# A minibinder meets a LytTR family regulator

A phenylalanine stands out from a loop, its aromatic ring an oily spot in a site crowded with arginines and lysines. It belongs to our target, a LytTR family transcriptional regulator from Emticicia, and facing it is a helical minibinder of 90 residues. Every structure and binding outcome here is a computer prediction rather than a measurement.

The target reads: MNNELLITIDKHLTIRSSQILMLKADINYTHIVMEDGSSVLSSRTLGIFERRLFNQSFFRPNRSVIINLNYIVDFQQEASTIRMENDESITISRRRVKGFLKKSRNISYTNKDLSW

The starting binder reads: MFALDMMDDDEKAKFEASVKKYEGADLSDLDALLTFTRDTFAANGLEVDDNTRESLRELAPSPMTHEEKAEMVGLLLAWGLEQAEEEAQQ

Computed backbone of the complex, before any changes:
Amino acid sequence: MNNELLITIDKHLTIRSSQILMLKADINYTHIVMEDGSSVLSSRTLGIFERRLFNQSFFRPNRSVIINLNYIVDFQQEASTIRMENDESITISRRRVKGFLKKSRNISYTNKDLSW
Amino acid sequence: MFALDMMDDDEKAKFEASVKKYEGADLSDLDALLTFTRDTFAANGLEVDDNTRESLRELAPSPMTHEEKAEMVGLLLAWGLEQAEEEAQQ
């Protein structure tokens, strides 16, 4: 059984947190990138999603994105770059590296050879 | 608390002191939450901006615990510290 949260997006749309690859801030909305390549838009801020996903396997590496730790492919600490399964590269703020490593170390890919 | 991992030793000590000072406050009351946040930011030479105030207006009525609300203030502080460092590097 996956540890997942049901998230209501605008009125009646409900998605599972396990379906989310990342959330990206855009000027006036949040762009929710799904693991299957589809996208969902929300008028709610990234900060609201950070609060809702606080106890889930998500992490906010910079002001612009929240990532799902289960969909990380690689972390290059020297370049401060996290690569996601959709081949996007995410820069992590230097203050956040320690917290990122702590939260992600209990994910199997992190405990082995997140060669970075 | 994740927020502490984003702070150096001095910043961490100041934040922990602020959390302790306000441990009896009702962080569901917006005025109390704002007071805690302003004091916390001021200890680091920072002011609370309008974006942070908007975040607090959403945080105060939320069903999060006192500890979770304090954690969210710590995360807001970490953003402010990061921004201040970026500005100082100009």
């Amino acid at each position: 059984m996956n540890n997942e949260l049901l998230i209501t997006i605008d009125k009646h749309l409900t998605i599972r947190s396990s379906q989310i690859l990342m959330l990206k801030a855009d000027i006036n909305y949040t762009h929710i990138v799904m693991e299957d390549g589809s996208s969902v838009l929300s008028s709610r801020t990234l900060g609201i999603f950070e609060r809702r996903l606080f106890n889930q396997s998500f992490f906010r590496p910079n002001r612009s994105v929240i990532i799902n730790l289960n969909y990380i492919v690689d972390f290059q600490q020297e370049a401060s770059t996290i690569r996601m399964e959709n081949d996007e590269s995410i820069t992590i703020s230097r203050r956040r590296v320690k917290g990122f490593l702590k939260k992600s170390r209990n994910i199997s890919y992190t405990n082995k050879d997140l060669s970075w | 608390m994740f927020a502490l991992d984003m702070m150096d030793d001095d910043e961490k000590a100041k934040f922990e002191a602020s959390v302790k000072k306000y441990e009896g406050a009702d962080l569901s009351d917006l005025d109390a939450l704002l007071t805690f946040t302003r004091d916390t930011f001021a200890a680091n030479g920072l002011e609370v901006d309008d974006n942070t105030r908007e975040s607090l207006r959403e945080l105060a009525p939320s069903p999060m615990t006192h500890e979770e609300k304090a954690e969210m203030v710590g995360l807001l502080l970490a953003w402010g510290l990061e921004q201040a460092e970026e500005e100082a590097q100009q």

## Helix 5 and the arginines

Binder Ala78, in helix 5, only grazes target Arg95 and Arg96. Does A78E give better affinity than the starting design has? No, predicted affinity is poorer, and alanine stays. The mutant cannot be placed on the target with confidence, so no contacts explain why an acid fares badly so near two arginines.

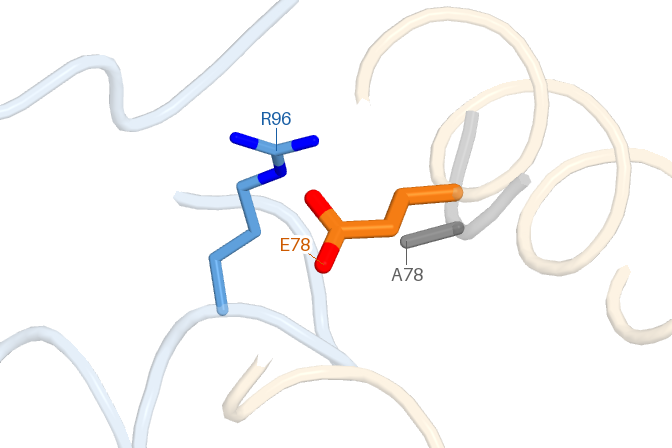
A78E beside target Arg96, with the old side chain in gray, the new one in orange and the target in blue. Here and below, any dashes link polar atoms that lie close in one sampled model; the text follows the consensus of the predictions, so the two can differ.

Next door, binder Trp79 lies against target Arg60, Asn62, Arg63 and Arg96. Is the W79D mutant a stronger binder? Yes, it is predicted to be far stronger, and it becomes the best design so far. Asp79 forms salt bridges with all three arginines, while binder Glu82 and Gln83 settle against Arg63, Gln83 with a hydrogen bond. A small polar side chain probably suits this charged cluster better than a bulky indole and lets its neighbours close in.

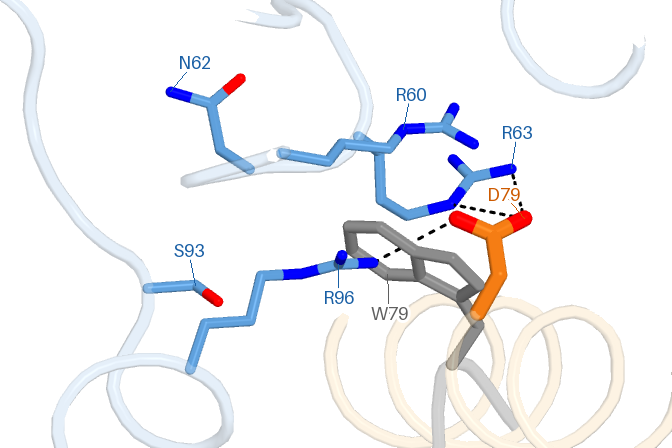
W79D among target Arg60, Asn62, Arg63, Ser93 and Arg96.

## Along helices 4 and 5

In helix 4, binder Glu54 brushes target Arg44, Thr45 and Ile48. Does E54Q weaken or strengthen binding? It weakens the modelled binding, so glutamate is kept. Gln54 rests on Ile48, but binder Glu68 loses its contact with target Phe54. Giving up a negative charge near Arg44 may cost more than the new packing returns.

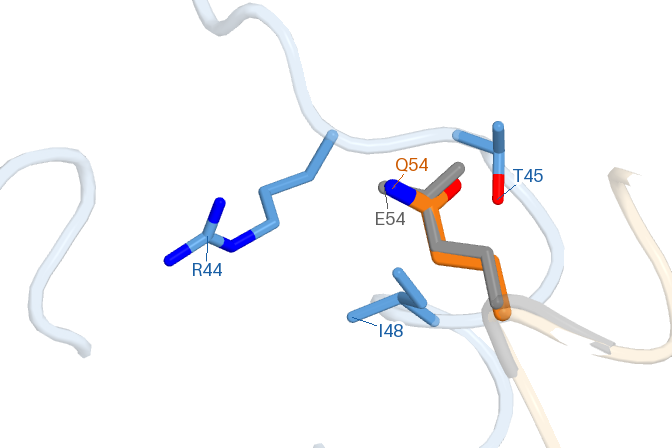
E54Q near target Arg44, Thr45 and Ile48.

Binder Glu71, in helix 5, leans on the ring of target Phe54. Does E71D improve on the affinity of the best design so far? Yes, computed affinity is better, and the substitution is carried forward. Asp71 still meets the ring. Elsewhere, binder Phe2, Met6 and Glu58 gain contacts with target Lys103, Phe59 and Arg51 respectively, although Met6 stops packing against Arg95. With the charge unchanged, the shorter side chain perhaps lets the whole binder seat more closely.

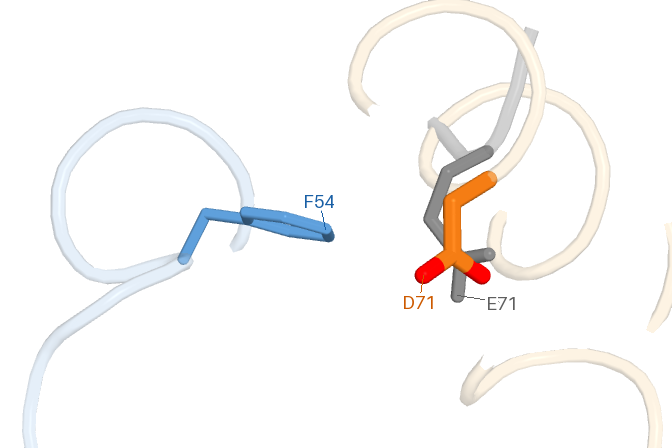
E71D beside target Phe54.

Farther along that helix, binder Gln83 lies against target Arg63. Is the Q83D mutant the stronger binder? No, it is predicted to be far weaker, and glutamine remains. Asp83 does form a salt bridge with Arg63, but binder Asp79 loses a backbone hydrogen bond to that arginine and ends up near the like charge of target Glu50. Binder Glu58 also loses its packing against target Arg51. One new ion pair seems to come at the expense of the arrangement around it.

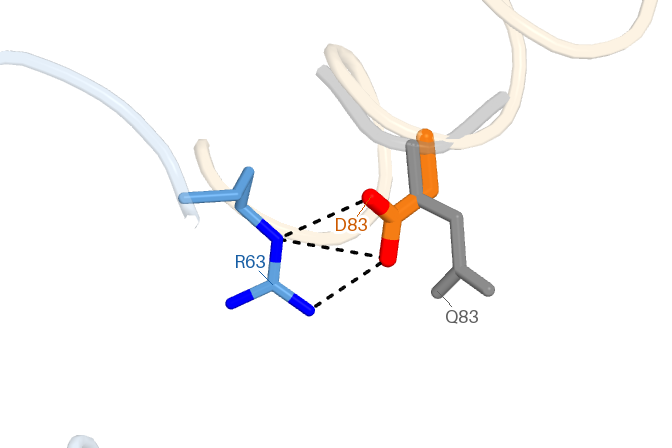
Q83D beside target Arg63.

Back in helix 4, binder Ser55 hardly reaches target Gly47 and Ile48. Does S55V loosen or tighten binding? It tightens binding in the model and joins W79D and E71D in the best design so far. Val55 nestles against Gly47, Ile48 and Arg51. Glycine leaves an opening on the side of a helix, and valine's branched, nonpolar side chain plausibly covers it better than serine can.

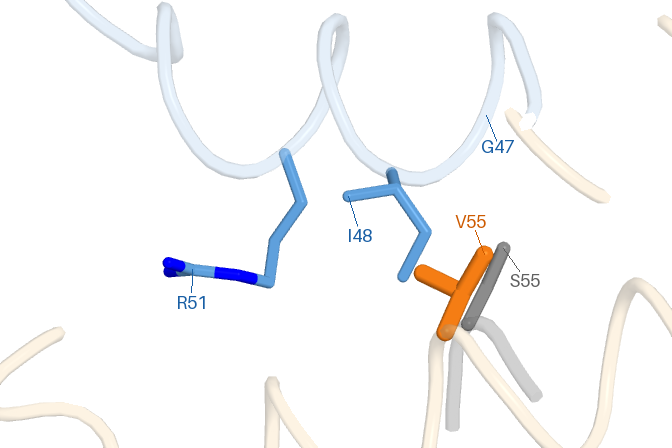
S55V with target Gly47, Ile48 and Arg51.

## The N-terminal helices and the start of helix 4

Binder Asp5, in helix 1, touches target Lys98 and forms a salt bridge with Lys102. Does D5W bring better affinity? No, predicted affinity is about equal, so aspartate stays. Trp5 lies against both lysines without the salt bridge, binder Phe2 reaches Lys102, and binder Lys12 is no longer close to Lys98. These changes may offset the lost ion pair.

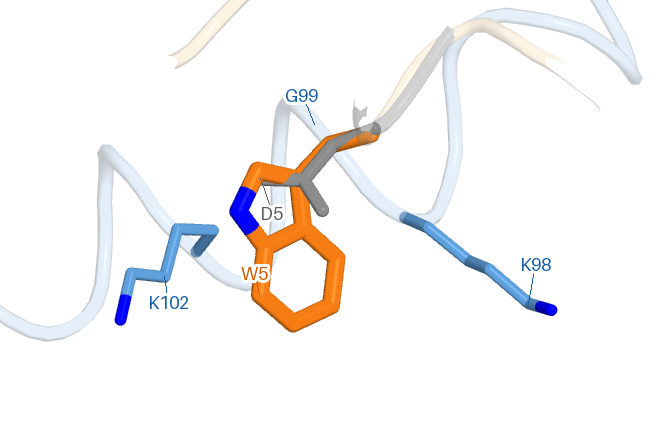
D5W with target Lys98, Gly99 and Lys102.

Binder Asn51, early in helix 4, makes only glancing contact with target Thr45. Is the N51D mutant a stronger binder than the best design so far? No, the two are computed to be equivalent, and asparagine is retained. Asp51 sits more firmly against Thr45 but gains no salt bridge, and that small contact apparently adds little.

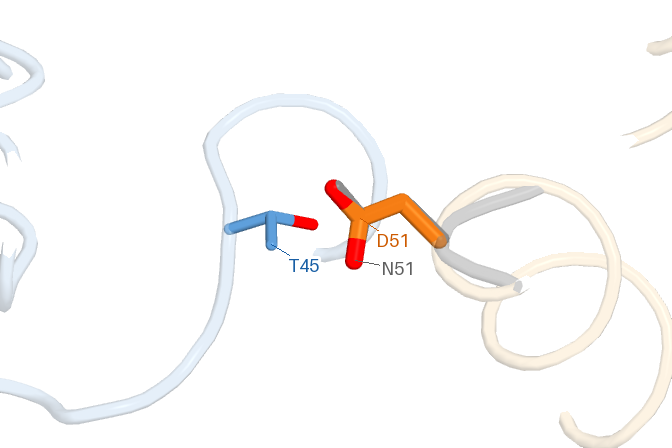
N51D beside target Thr45.

In helix 2, binder Lys12 sits close to another positive charge, target Lys98. Does K12S weaken or strengthen binding? Neither: predicted binding holds steady, and lysine stays. Ser12 removes the like-charge pairing and makes no lasting contact with the target. Flexible lysines can bend away from each other, so the repulsion is probably mild to begin with.

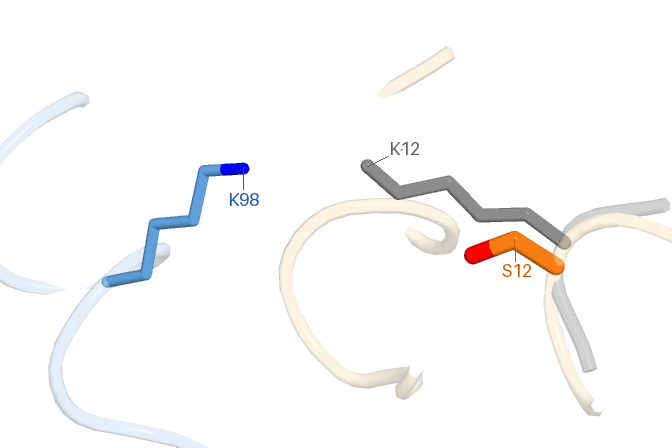
K12S near target Lys98.

## Around target Arg96

We return to binder Asp79, with its salt bridges to target Arg60, Arg63 and Arg96. Does D79N give better affinity? No, modelled affinity is about the same, and we keep aspartate. Asn79 gives up the salt bridges but still rests on Arg63 and hydrogen bonds to Arg96. Since a neutral residue of similar size does as well, the large gain from W79D likely owes more to replacing tryptophan with something small and polar than to the charge itself.

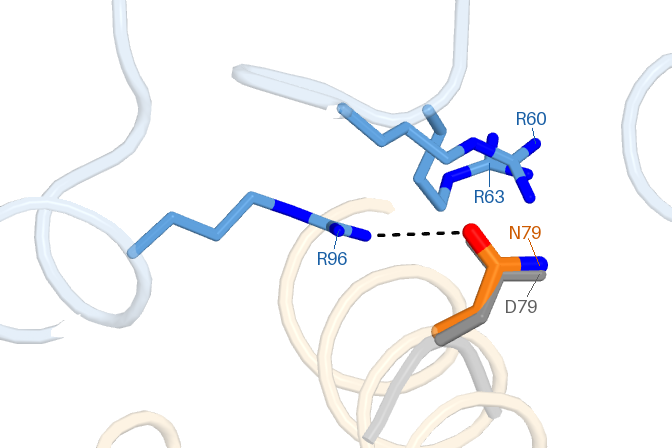
D79N among target Arg60, Arg63 and Arg96.

From helix 1, binder Met6 presses against target Phe59 and Arg96 and makes a backbone hydrogen bond to Arg95. Does the M6W mutant bind more strongly? No, it is predicted to bind far more weakly, so methionine stays. Trp6 keeps the same partners, while binder Leu75 loses touch with target Glu50. The contacts hardly explain so large a drop, though a rigid ring may prop the surfaces apart where a flexible methionine fits.

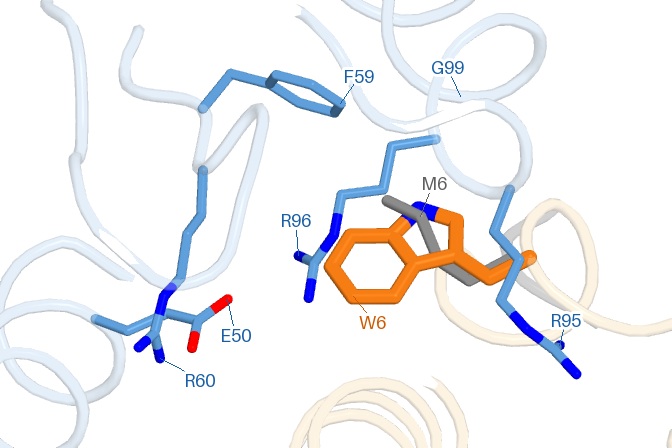
M6W with target Glu50, Phe59, Arg60, Arg95, Arg96 and Gly99.

## Along the target helix that carries Arg95

Consider binder Asp5 again, still touching target Lys98 and paired with Lys102. Does D5L loosen or tighten binding? Neither, according to the prediction, and aspartate remains. Leu5 contacts both lysines and target Gly99, and binder Lys12 again ends up clear of Lys98. An acid, an aromatic and an aliphatic residue all fare alike, which suggests a tolerant position.

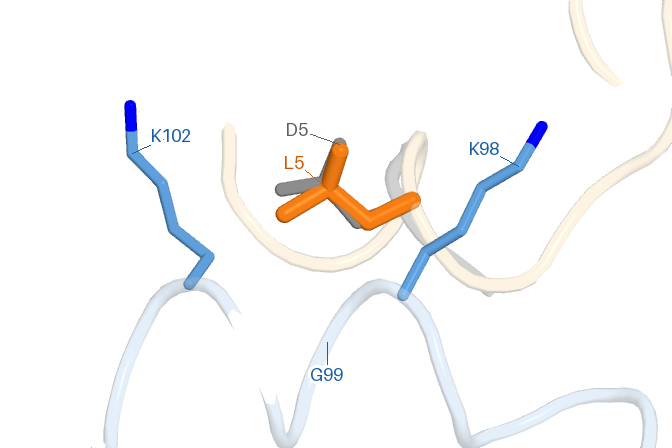
D5L with target Lys98, Gly99 and Lys102.

Binder Glu11, in helix 2, forms a salt bridge with target Arg95. Does E11D raise affinity above that of the best design so far? No, computed affinity is about equal, and the substitution is left behind. Asp11 keeps the bridge, and binder Glu85 gains one with target Arg94. Meanwhile, Arg95 loses its backbone hydrogen bond with binder Met6 and its packing with binder Leu81, so gains and losses may cancel.

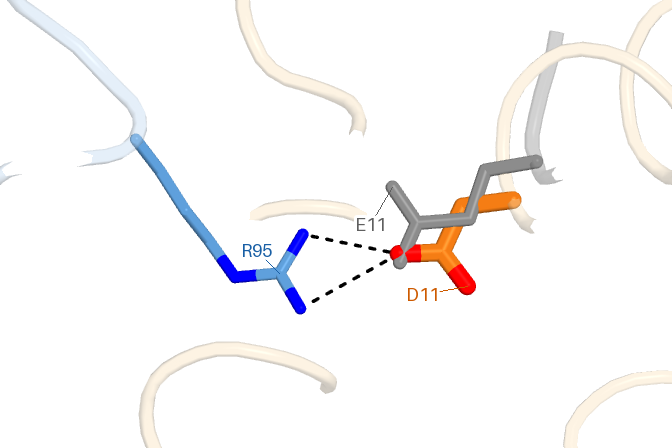
E11D beside target Arg95.

Binder Ala78 now just skims target Arg95. Is the A78V mutant a stronger binder? No, it is predicted to be equivalent, so alanine stays. Val78 only grazes Arg95 and Arg96, while binder Met6 regains its packing against Arg95. There seems to be room for a little nonpolar bulk, so glutamate's trouble may lie in its charge or length, though that mutant is built on the starting design.

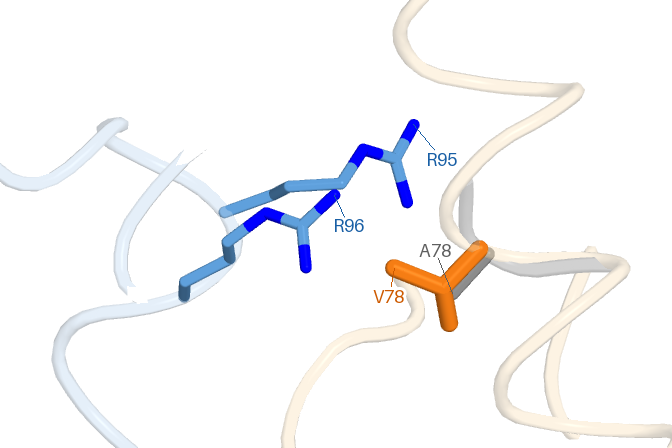
A78V near target Arg95 and Arg96.

Binder Met7, in the loop after helix 1, has only slight contact with target Arg95. Does M7V weaken or strengthen binding? Neither: modelled binding is steady, and methionine is kept. Val7 is just as peripheral. Binder Asp8 gains salt bridges to target Arg94 and Arg95, binder Glu85 gains one to Arg94, and binder Lys12 moves clear of target Lys98, but binder Leu75 parts from target Glu50. The extra ion pairs may be worth little in competition with water.

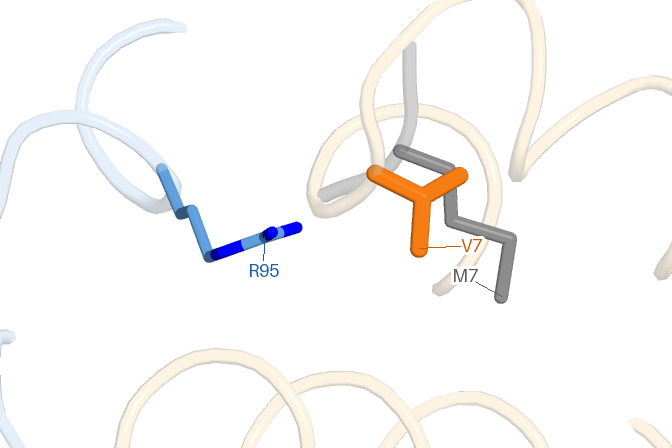
M7V near target Arg95.

Binder Glu82, in helix 5, rests on target Arg63, hydrogen bonds to Ser93 and forms a salt bridge with Arg96. Does E82Y give better affinity? No, predicted affinity is poorer, and glutamate stays. Tyr82 lies against Arg63 and Ser93 but makes neither polar link, and binder Leu81 loses contact with target Arg95. The ring apparently cannot replace a carboxylate that serves two partners.

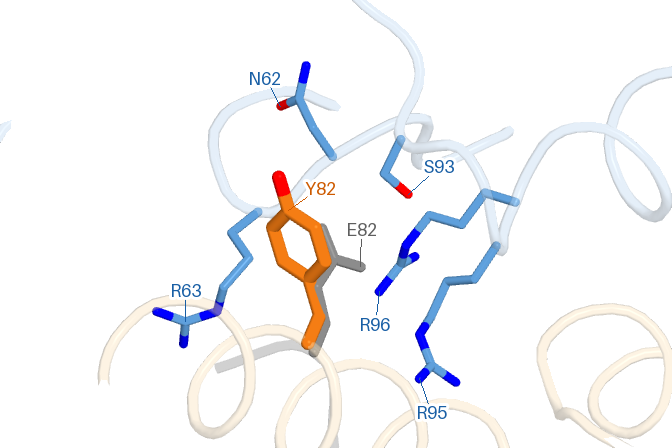
E82Y among target Asn62, Arg63, Ser93, Arg95 and Arg96.

## The whole interface

The best design overall is W79D+E71D+S55V. It is predicted to bind far better than the starting design, and its interface is modelled with confidence.

Its sequence reads: MFALDMMDDDEKAKFEASVKKYEGADLSDLDALLTFTRDTFAANGLEVDDNTREVLRELAPSPMTHEEKADMVGLLLADGLEQAEEEAQQ

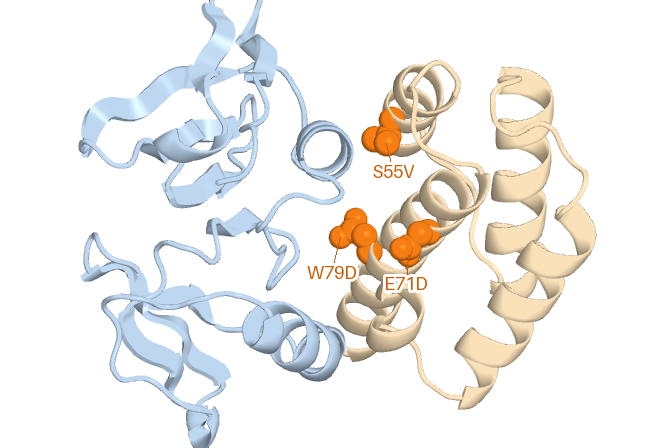
The final complex, with the target in pale blue, the binder in pale orange and the side chains that differ from the start as orange spheres.

So what does this target want? At its cluster of Arg60, Arg63 and Arg96, the predictions favor a small polar residue at binder position 79, either aspartate or asparagine, supported by glutamate at 82 and neutral glutamine at 83. Beside target Phe54, they favor the shorter acid at binder position 71. In helix 4, they favor a compact nonpolar valine at 55, over target Gly47 and Ile48, and glutamate at 54, which pairs with target Arg44 in the final model. Against target Phe59, they favor flexible methionine at binder position 6.

Binder positions 5, 7, 11, 12 and 51 appear indifferent to the substitutions tried, and 78 accepts alanine or valine. The predictions argue against tryptophan at 6 or 79, tyrosine at 82, glutamine at 54, glutamate at 78 and aspartate at 83. Even on so positive a surface, they favor an acid only where its size and placement also fit.